The surface this antibody Fv covers on fumarase D from Enterobacterales is mostly helical: a patch of aliphatic and aromatic side chains, bordered by a polar helix end that runs into an acidic loop. All structures and binding changes described here are computed predictions, not experimental observations.

Target sequence: MRMSEIETNQDIYHDACFVAGMCCMKLASEGGEINRERLAIELMRLLGTLIEKREECPPSLLFAIEQLRGEPDDEVGGESY

Starting design: VH: QVQLQQSRAELARPGASVKMSCKASGYTFTLYPIQWVKQRPGQALEWIGYIRPANGRTKNNQKFKDKATLTADKSSSTAYMQLSSLTSDDSAVYYCARASGHRDYWGQGTTLTVSS VL: DIVLTQSPAILSVTPGDSVSLSCRASQSIRVMIHWYQQRSHESPRLLITYKTLRASGIPSRFSGNGSGTDFTLNINSVETEDFGMYFCQQTLSYPYTFGGGTKLEIK

Backbone model:
């Protein structure tokens, strides 16, 4: 899959959903719990693999990581609760 | 084209509050966090925190916990930062930024000068 | 907080020289390091993200490498537009932190 062109925000969002969905299906096949933390970890592992192998990374993978990783604490409006 | 347009320079007295804005255009505002960064003259960048416009959740650098309040208005695609109890140490340029993938977008900066 | 230490603080070079800028983290930040350039009176601009990934539109003379704690930004054949400040940033843990910067200046 090639991600070399400049894409609209909608295209990047849809591709990010695809990558996240693939990671969800992988976690499901392994029988473990699927949650935000586990999904973010799988996406980060994929990123690390791509960096080690070839230095190219789809913009959608980075977008997915940035959406899912680093979840704020359990409060709304600026503070850890 | 993605743009982050920040509000004009502010001049304030010690003890006051200011609220600066960062208006986003050219992308879906709710898909990306907006980050805020402080830079005092000749100094390094400091991360203040970010806000997720979709749900209003924030993560703040503890150093700025009682100093900076981050909000966002989805209807106007605008993020805000309010700085309170101003001192001369708050004099700086403040940037908003959206970073994603292989691209980043920065506002032009809002200069705050706090003087007696 | 994770401390990022950049060295040298000032690097004086002639256009055409190749240089390396160092950023060391106080603990492993894995690949979560990003490099920014800031020219005088401008906003920062992303050069390298996630250790090695060049940002959109960044010339190939810029490259990044490193380990989990020792990172390098390389500029092969410095051009006149490259003079300015360079900052590293980690995004592994909150708060995100920046290094103190390296000023690249003309000799």
């Amino acid at each position: 899959m090639r991600m070399s062109e400049i894409e609209t925000n909608q295209d990047i969002y849809h591709d990010a959903c695809f990558v996240a969905g693939m990671c969800c299906m992988k976690l499901a096949s392994e029988g473990g719990e699927i949650n935000r933390e586990r999904l973010a970890i799988e996406l980060m592992r994929l990123l690390g693999t791509l960096i080690e192998k070839r230095e190219e990374c789809p913009p959608s993978l980075l977008f997915a990581i940035e959406q899912l990783r680093g979840e704020p604490d359990d409060e709304v409006g600026g503070e850890s609760y | 084209q993605v743009q982050l347009q920040q509000s004009r320079a502010e001049l304030a007295r010690p003890g006051a509050s200011v609220k600066m804005s960062c208006k986003a255009s050219g992308y879906t505002f709710t898909l990306y966090p907006i980050q805020w960064v402080k830079q005092r003259p000749g100094q390094a960048l400091e991360w203040i925190g970010y806000i997720r416009p979709a749900n209003g959740r924030t993560k703040n650098n503890q150093k700025f916990k009682d100093k900076a309040t981050l909000t966002a208005d989805k209807s106007s695609s605008t993020a805000y930062m309010q700085l309170s109890s101003l001192t001369s140490d708050d004099s700086a340029v403040y940037y908003c930024a959206r970073a994603s993938g292989h691209r980043d977008y920065w506002g032009q900066g809002t200069t705050l000068t706090v003087s007696s | 907080d994770i401390v990022l230490t950049q060295s040298p603080a000032i690097l004086s070079v002639t256009p055409g020289d190749s240089v390396s800028l160092s950023c060391r983290a106080s603990q492993s930040i894995r690949v979560m390091i990003h490099w920014y350039q800031q020219r005088s009176h401008e906003s920062p601009r992303l050069l390298i993200t996630y250790k090695t990934l060049r940002a959109s539109g960044i010339p190939s003379r810029f490259s990044g490498n490193g380990s989990g704690t020792d990172f390098t930004l390389n500029i092969n054949s410095v051009e006149t537009e490259d003079f300015g400040m360079y900052f590293c940033q980690q995004t592994l843990s909150y708060p995100y932190t920046f290094g103190g910067g390296t000023k690249l200046e003309i000799k």

Binder residues carry H: for the heavy chain or L: for the light, and unprefixed residues belong to the target. Numbering is sequential along each chain. Each mutant is made from the baseline, the best design so far, and compared with it.

The first mutant combines H:glycine 101 to alanine with L:tyrosine 96 to phenylalanine, and is predicted to be the weaker binder. In CDR-H3, the H:Gly101 backbone hydrogen-bonds to Glu66, while L:Tyr96 in CDR-L3 grazes Arg69. The mutant cannot be placed reliably on the target, so neither the added methyl nor the missing hydroxyl can be singled out. The starting design remains the baseline.

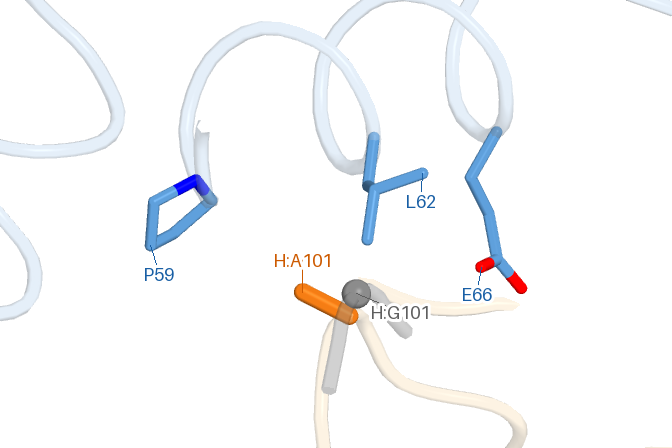
H:glycine 101 to alanine, with the old residue in gray, the new in orange, and target Pro59, Leu62 and Glu66 in blue. Only one of the repeated predictions is pictured each time, with dashes for its possible hydrogen bonds; the text counts only contacts that most of the models share.

With L:threonine 52 to isoleucine and L:leucine 53 to tyrosine, both in CDR-L2, modelled binding is impaired. L:Thr52 only brushes Ile51 and Glu55, whereas L:Leu53 rests against Cys57 and Leu62. A tyrosine ring may fit poorly there, but the paired substitutions and an uncertain mutant structure leave the cause open. Neither is kept.

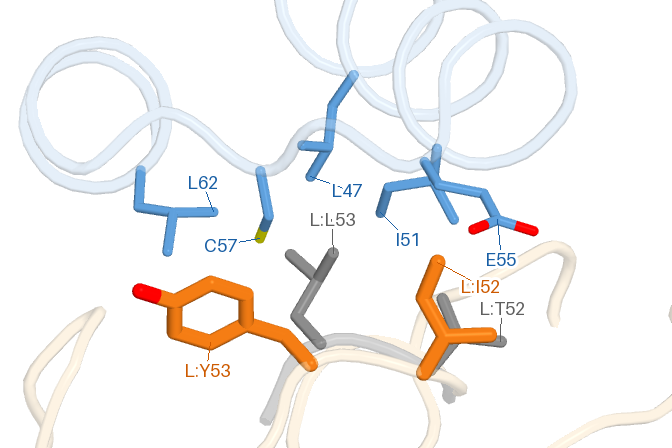
L:leucine 53 to tyrosine and L:threonine 52 to isoleucine, near Ile51, Glu55, Cys57 and Leu62.

H:arginine 57 to leucine, together with H:serine 100 to phenylalanine, is expected to make the Fv a less potent binder. H:Arg57 in CDR-H2 lies against Pro72, and H:Ser100 in CDR-H3 skims Phe63 and Glu66. Both polar side chains become hydrophobic, but no dependable complex emerges to show which change matters. The baseline stands.

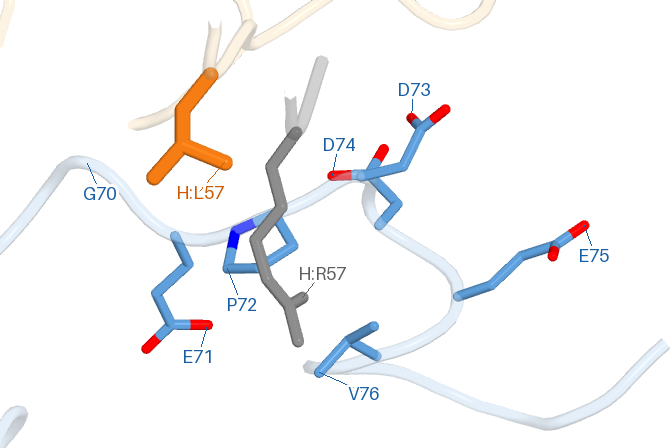
H:arginine 57 to leucine beside the target stretch from Gly70 to Val76.

The mutant carrying L:valine 31 to phenylalanine and L:alanine 55 to isoleucine is computed to be the stronger binder. In CDR-L1, L:Val31 reaches only Ile51; the phenyl ring spreads over Met44, Leu47, Gly48 and Ile51, plausibly using the room glycine leaves on the helix face. In CDR-L2, L:Ala55 has no lasting contact, and isoleucine just reaches Met3. Elsewhere, H:Arg52 loses its hydrogen bond to the Glu66 backbone and H:Arg57 leaves Pro72. Both substitutions enter the baseline, with their separate contributions unresolved.

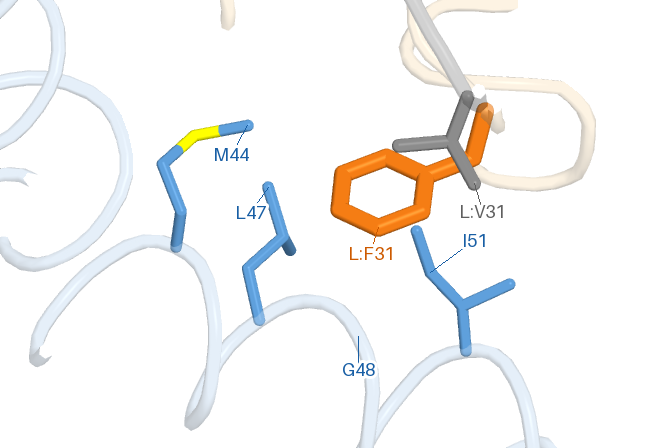
L:valine 31 to phenylalanine, with Met44, Leu47, Gly48 and Ile51.

Predicted binding is impaired by L:phenylalanine 31 to methionine. Methionine holds on to Met44 and Leu47 but gives up Gly48 and Ile51. This isolates the position and suggests that a broad, rigid ring covers the helix better than a flexible hydrophobic chain. L:Phe31 stays.

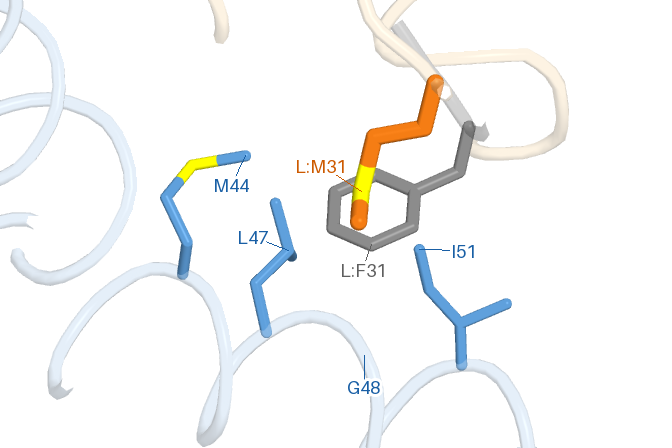
L:phenylalanine 31 to methionine, facing Met44, Leu47, Gly48 and Ile51.

H:threonine 58 to tyrosine is expected to leave the binder about equally potent. This CDR-H2 residue trades a backbone-to-backbone hydrogen bond with Asp74 for a bond to the Gly78 backbone. One hold on the target's tail appears to be worth about as much as the other, and threonine is retained.

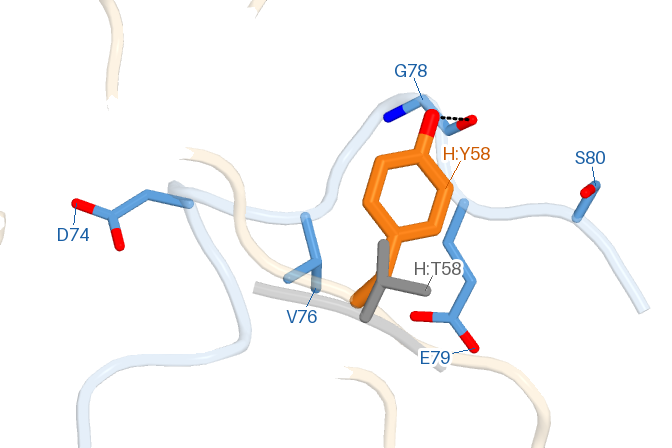
H:threonine 58 to tyrosine, near Asp74, Val76, Gly78, Glu79 and Ser80.

The H:arginine 57 to lysine mutant is predicted to bind neither more strongly nor more weakly. In the current baseline the arginine leans on Asp73, and lysine does the same. Either long, positive side chain seems to suit this acidic stretch, so the baseline is unchanged.

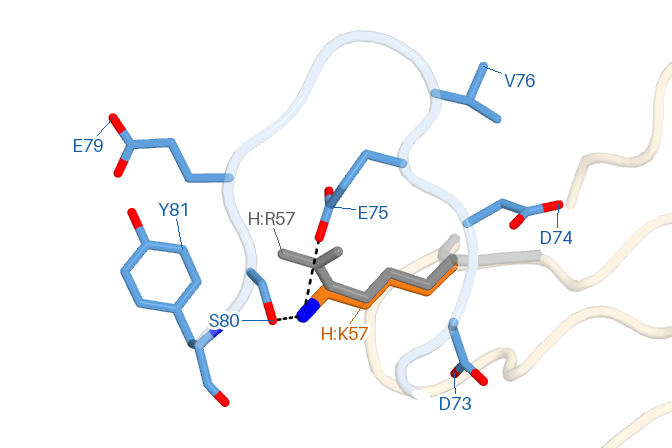
H:arginine 57 to lysine, with target residues including Asp73, Asp74, Glu75 and Glu79.

For L:tyrosine 50 to arginine, computed binding is severely impaired. The CDR-L2 tyrosine sits on Leu47 and Leu62, and the mutant has no trustworthy bound arrangement. A likely reason is that a charged group, costly to strip of water, replaces a ring on a hydrophobic surface. Tyrosine stays.

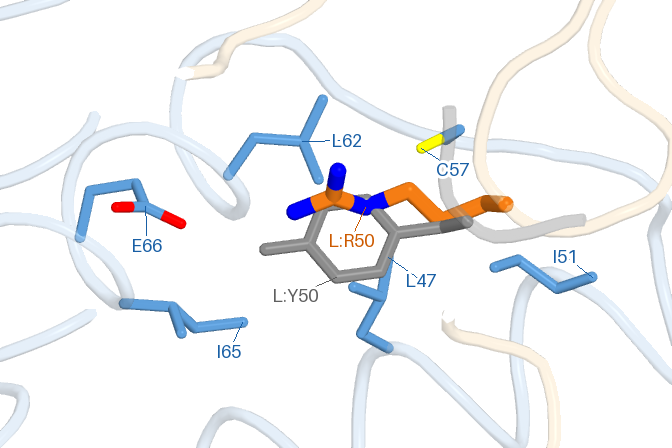
L:tyrosine 50 to arginine, among Leu47, Ile51, Leu62, Ile65 and Glu66.

H:threonine 28 to isoleucine leaves predicted potency about level. At this CDR-H1 position, either residue makes only glancing contact with Asn9, offering little for isoleucine to bury. The H:Gly101 backbone bond to Glu66 disappears without an evident net cost. The substitution is not adopted.

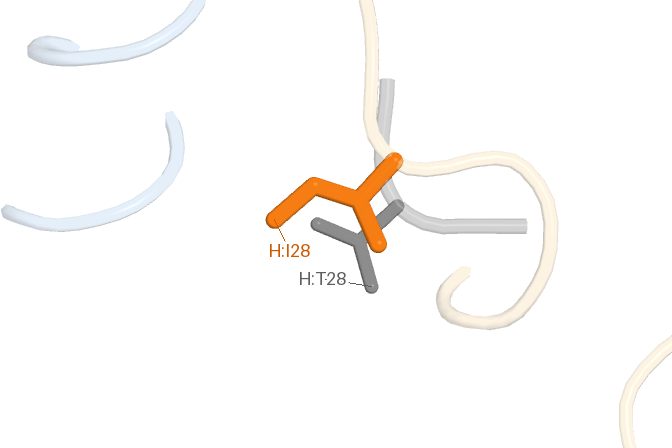
H:threonine 28 to isoleucine, with no target residue near enough to draw.

The L:threonine 91 to glutamate mutant is modelled as the weaker binder. Both residues hydrogen-bond to Arg69 through the CDR-L3 backbone, and the new carboxylate gains no salt bridge to it. The contacts do not explain the loss. L:Thr91 is kept.

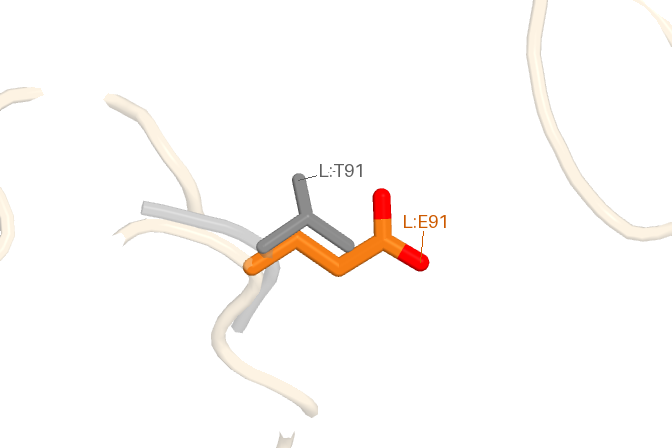
L:threonine 91 to glutamate, with no target residue within drawing range.

With L:leucine 53 to phenylalanine, predicted binding is sharply impaired. In this baseline, leucine nestles against Met1 and Met3 as well as Cys57 and Leu62; the mutant's placement is unreliable. Taken with the earlier tyrosine-containing pair, this suggests a site shaped for a branched aliphatic chain, with little room for a ring. Leucine remains.

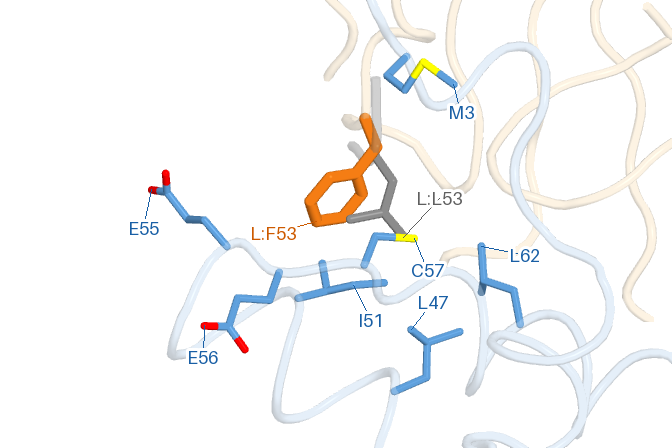
L:leucine 53 to phenylalanine, near Met3, Leu47, Ile51, Cys57 and Leu62.

H:proline 33 to lysine is expected to render the binder more potent. The CDR-H1 proline makes no persistent contact, whereas lysine forms a salt bridge with Glu66 and hydrogen-bonds to its backbone. The Fv shifts on the target, H:Arg52 gains a bond to the Gln67 backbone, and H:Gly101 loses its bond to Glu66. An ammonium group plausibly suits both the carboxylate and the exposed carbonyls at this helix end. H:Lys33 joins the baseline.

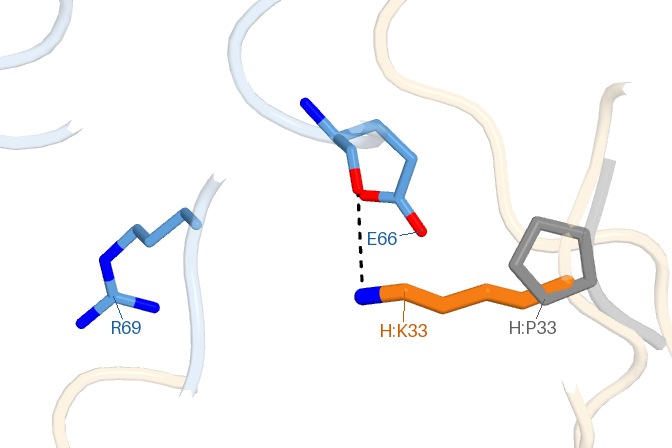
H:proline 33 to lysine, with Glu66 and Arg69.

Built on that design, the L:arginine 30 to aspartate mutant is the stronger predicted binder. The CDR-L1 arginine grazes Met44, and aspartate has no consistent partner. New hydrogen bonds appear on the other chain: H:Thr58 backbone to Asp74 backbone, H:Lys59 to the Pro72 backbone, and H:Asn60 to Asp74. Local contacts do not account for the gain, so the charge reversal may act indirectly. L:Asp30 is carried forward.

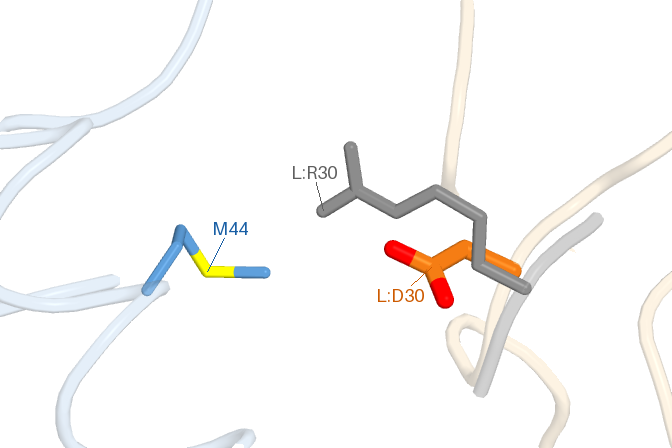
L:arginine 30 to aspartate, near Met44.

Modelled binding is essentially unchanged by L:methionine 32 to asparagine. This CDR-L1 residue exchanges packing against Met44 and Arg69 for a hydrogen bond to Arg69, while the L:Leu92 backbone loses its own bond to that arginine. Gains and losses may cancel, and methionine is retained.

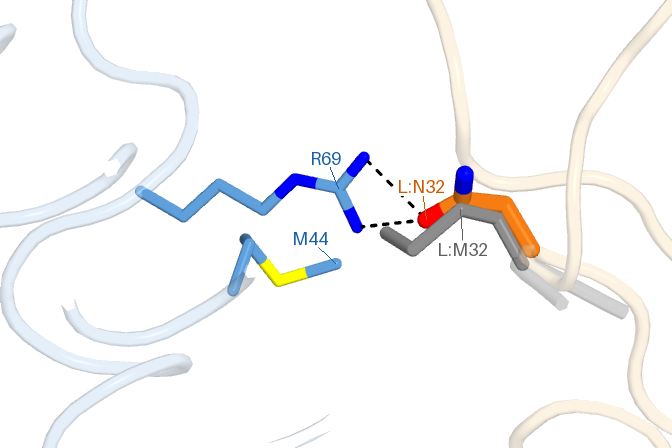
L:methionine 32 to asparagine, with Met44 and Arg69.

H:tyrosine 50 to histidine plus L:tyrosine 50 to isoleucine is predicted to make the binder far less potent. The CDR-H2 histidine preserves tyrosine's hydrogen bond to Asp73, while L:Ile50 keeps Leu47 but swaps Leu62 for Ile51. L:Tyr94 gains contact with Gly70, yet the bonds from H:Leu31 to Gln67 and H:Asn60 to Asp74 vanish. Uncovering Leu62 may contribute, although neither substitution is isolated. Both are dropped.

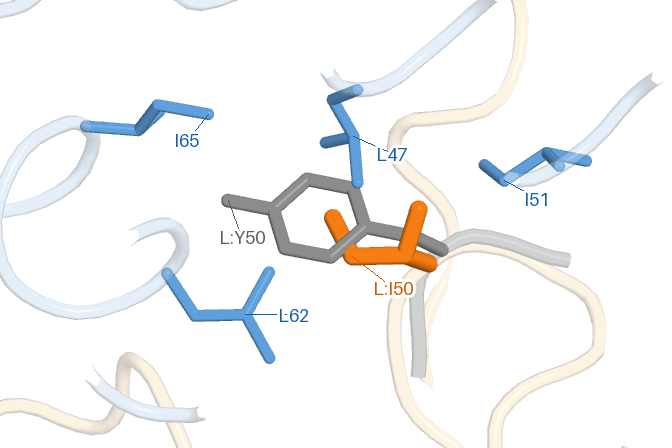
L:tyrosine 50 to isoleucine, among Leu47, Ile51, Leu62 and Ile65.

The mutant pairing H:leucine 31 to tyrosine with L:tyrosine 50 to lysine is computed to be the weaker binder. In CDR-H1, H:Tyr31 retains leucine's contact with Tyr13 and its backbone bond to Gln67, but loses Phe63. L:Lys50 keeps Leu47 but loses Leu62, and H:Asn60 releases Asp74. Hydrophobic coverage shrinks at both substituted sites, so either could be responsible. The baseline holds.

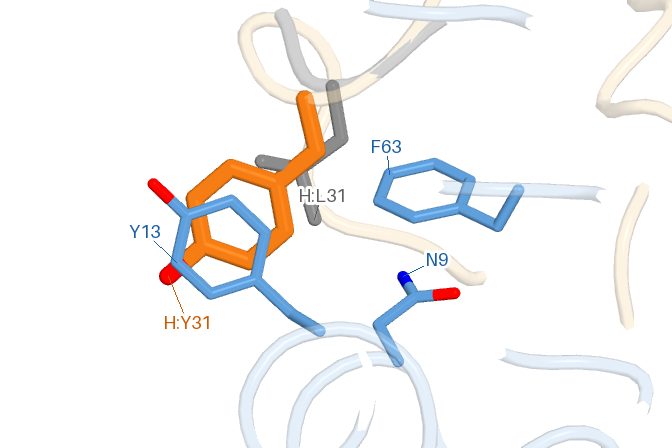
H:leucine 31 to tyrosine, near Asn9, Tyr13 and Phe63.

For H:histidine 102 to tyrosine, predicted binding is about the same. The CDR-H3 histidine lies against Ile12, Pro59 and Leu62, and tyrosine adds Phe63. The extra contact brings no clear benefit, perhaps because the smaller ring already serves this patch adequately. Histidine stays.

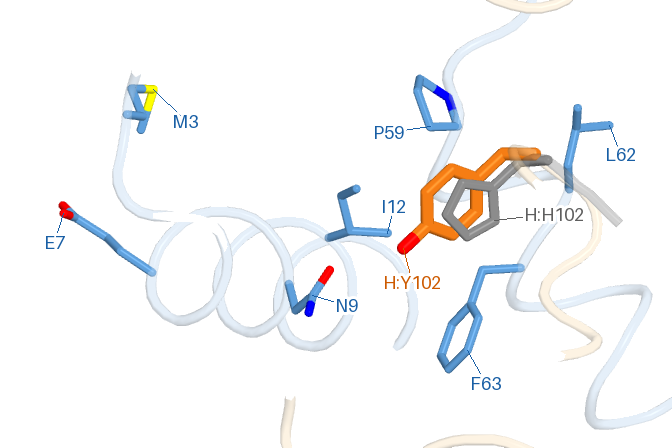
H:histidine 102 to tyrosine, with Ile12, Pro59, Leu62 and Phe63.

H:leucine 31 to tryptophan with H:tyrosine 32 to glycine is expected to render the binder more potent. Tryptophan keeps Tyr13 and Phe63 and also rests on Gln67. H:Gly32 gives up tyrosine's contact with Phe63 but takes over the backbone bond to Gln67 from its neighbour. The H:Thr28 backbone now bonds to Tyr13 and H:Ser100 meets Phe63, while H:Thr58, H:Lys59 and H:Asn60 lose their bonds to Pro72 and Asp74. Glycine may give the loop room to seat the indole, but only the pair is tested. Both are kept.

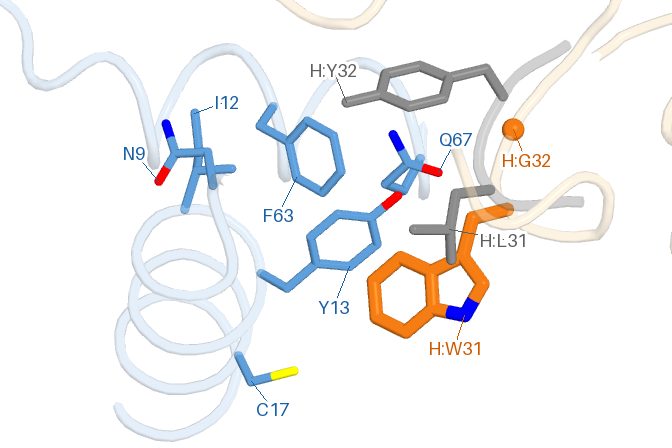
H:leucine 31 to tryptophan and H:tyrosine 32 to glycine, near Ile12, Tyr13, Cys17, Phe63 and Gln67.

This mutant is the best design overall, predicted to bind far better than the start. It carries H:Trp31, H:Gly32, H:Lys33, L:Asp30, L:Phe31 and L:Ile55, and its interface is modelled with confidence.

Final design: VH: QVQLQQSRAELARPGASVKMSCKASGYTFTWGKIQWVKQRPGQALEWIGYIRPANGRTKNNQKFKDKATLTADKSSSTAYMQLSSLTSDDSAVYYCARASGHRDYWGQGTTLTVSS VL: DIVLTQSPAILSVTPGDSVSLSCRASQSIDFMIHWYQQRSHESPRLLITYKTLRISGIPSRFSGNGSGTDFTLNINSVETEDFGMYFCQQTLSYPYTFGGGTKLEIK

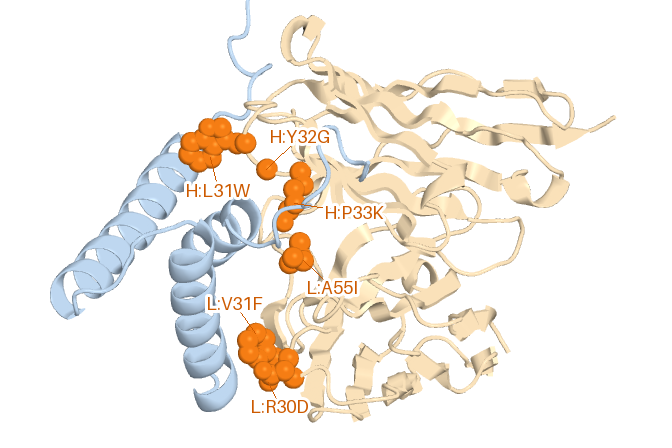
The whole final complex, with the target pale blue, the binder pale orange, and side chains that differ from the start as orange spheres.

Against this target, the predictions favor well-fitted hydrophobic side chains over the helices: phenylalanine at L:31 across Met44, Leu47, Gly48 and Ile51, tyrosine at L:50 bridging Leu47 and Leu62, and leucine at L:53 against Cys57 and Leu62. On the heavy chain, they favor H:Trp31 over Tyr13 and Phe63, paired with H:Gly32, and accept either histidine or tyrosine at H:102.

At the polar helix end, they favor hydrogen-bond donors and a positive partner for Glu66. In the final model, H:Lys33 pairs with Glu66 and bonds to the Glu66 and Arg69 backbones. H:Arg52 reaches the Gln67 and Arg69 backbones despite the like charge of nearby Arg36, and the L:Thr91 backbone holds Arg69. Aspartate is preferred to arginine at L:30, though it has no stable contact.

The predictions argue against a positive charge or loss of the ring at L:50, an aromatic ring at L:53, methionine in place of L:Phe31, and glutamate at L:91. Contacts with the acidic tail appear exchangeable, so modelled binding seems best served by securing the helical patch and its polar end first.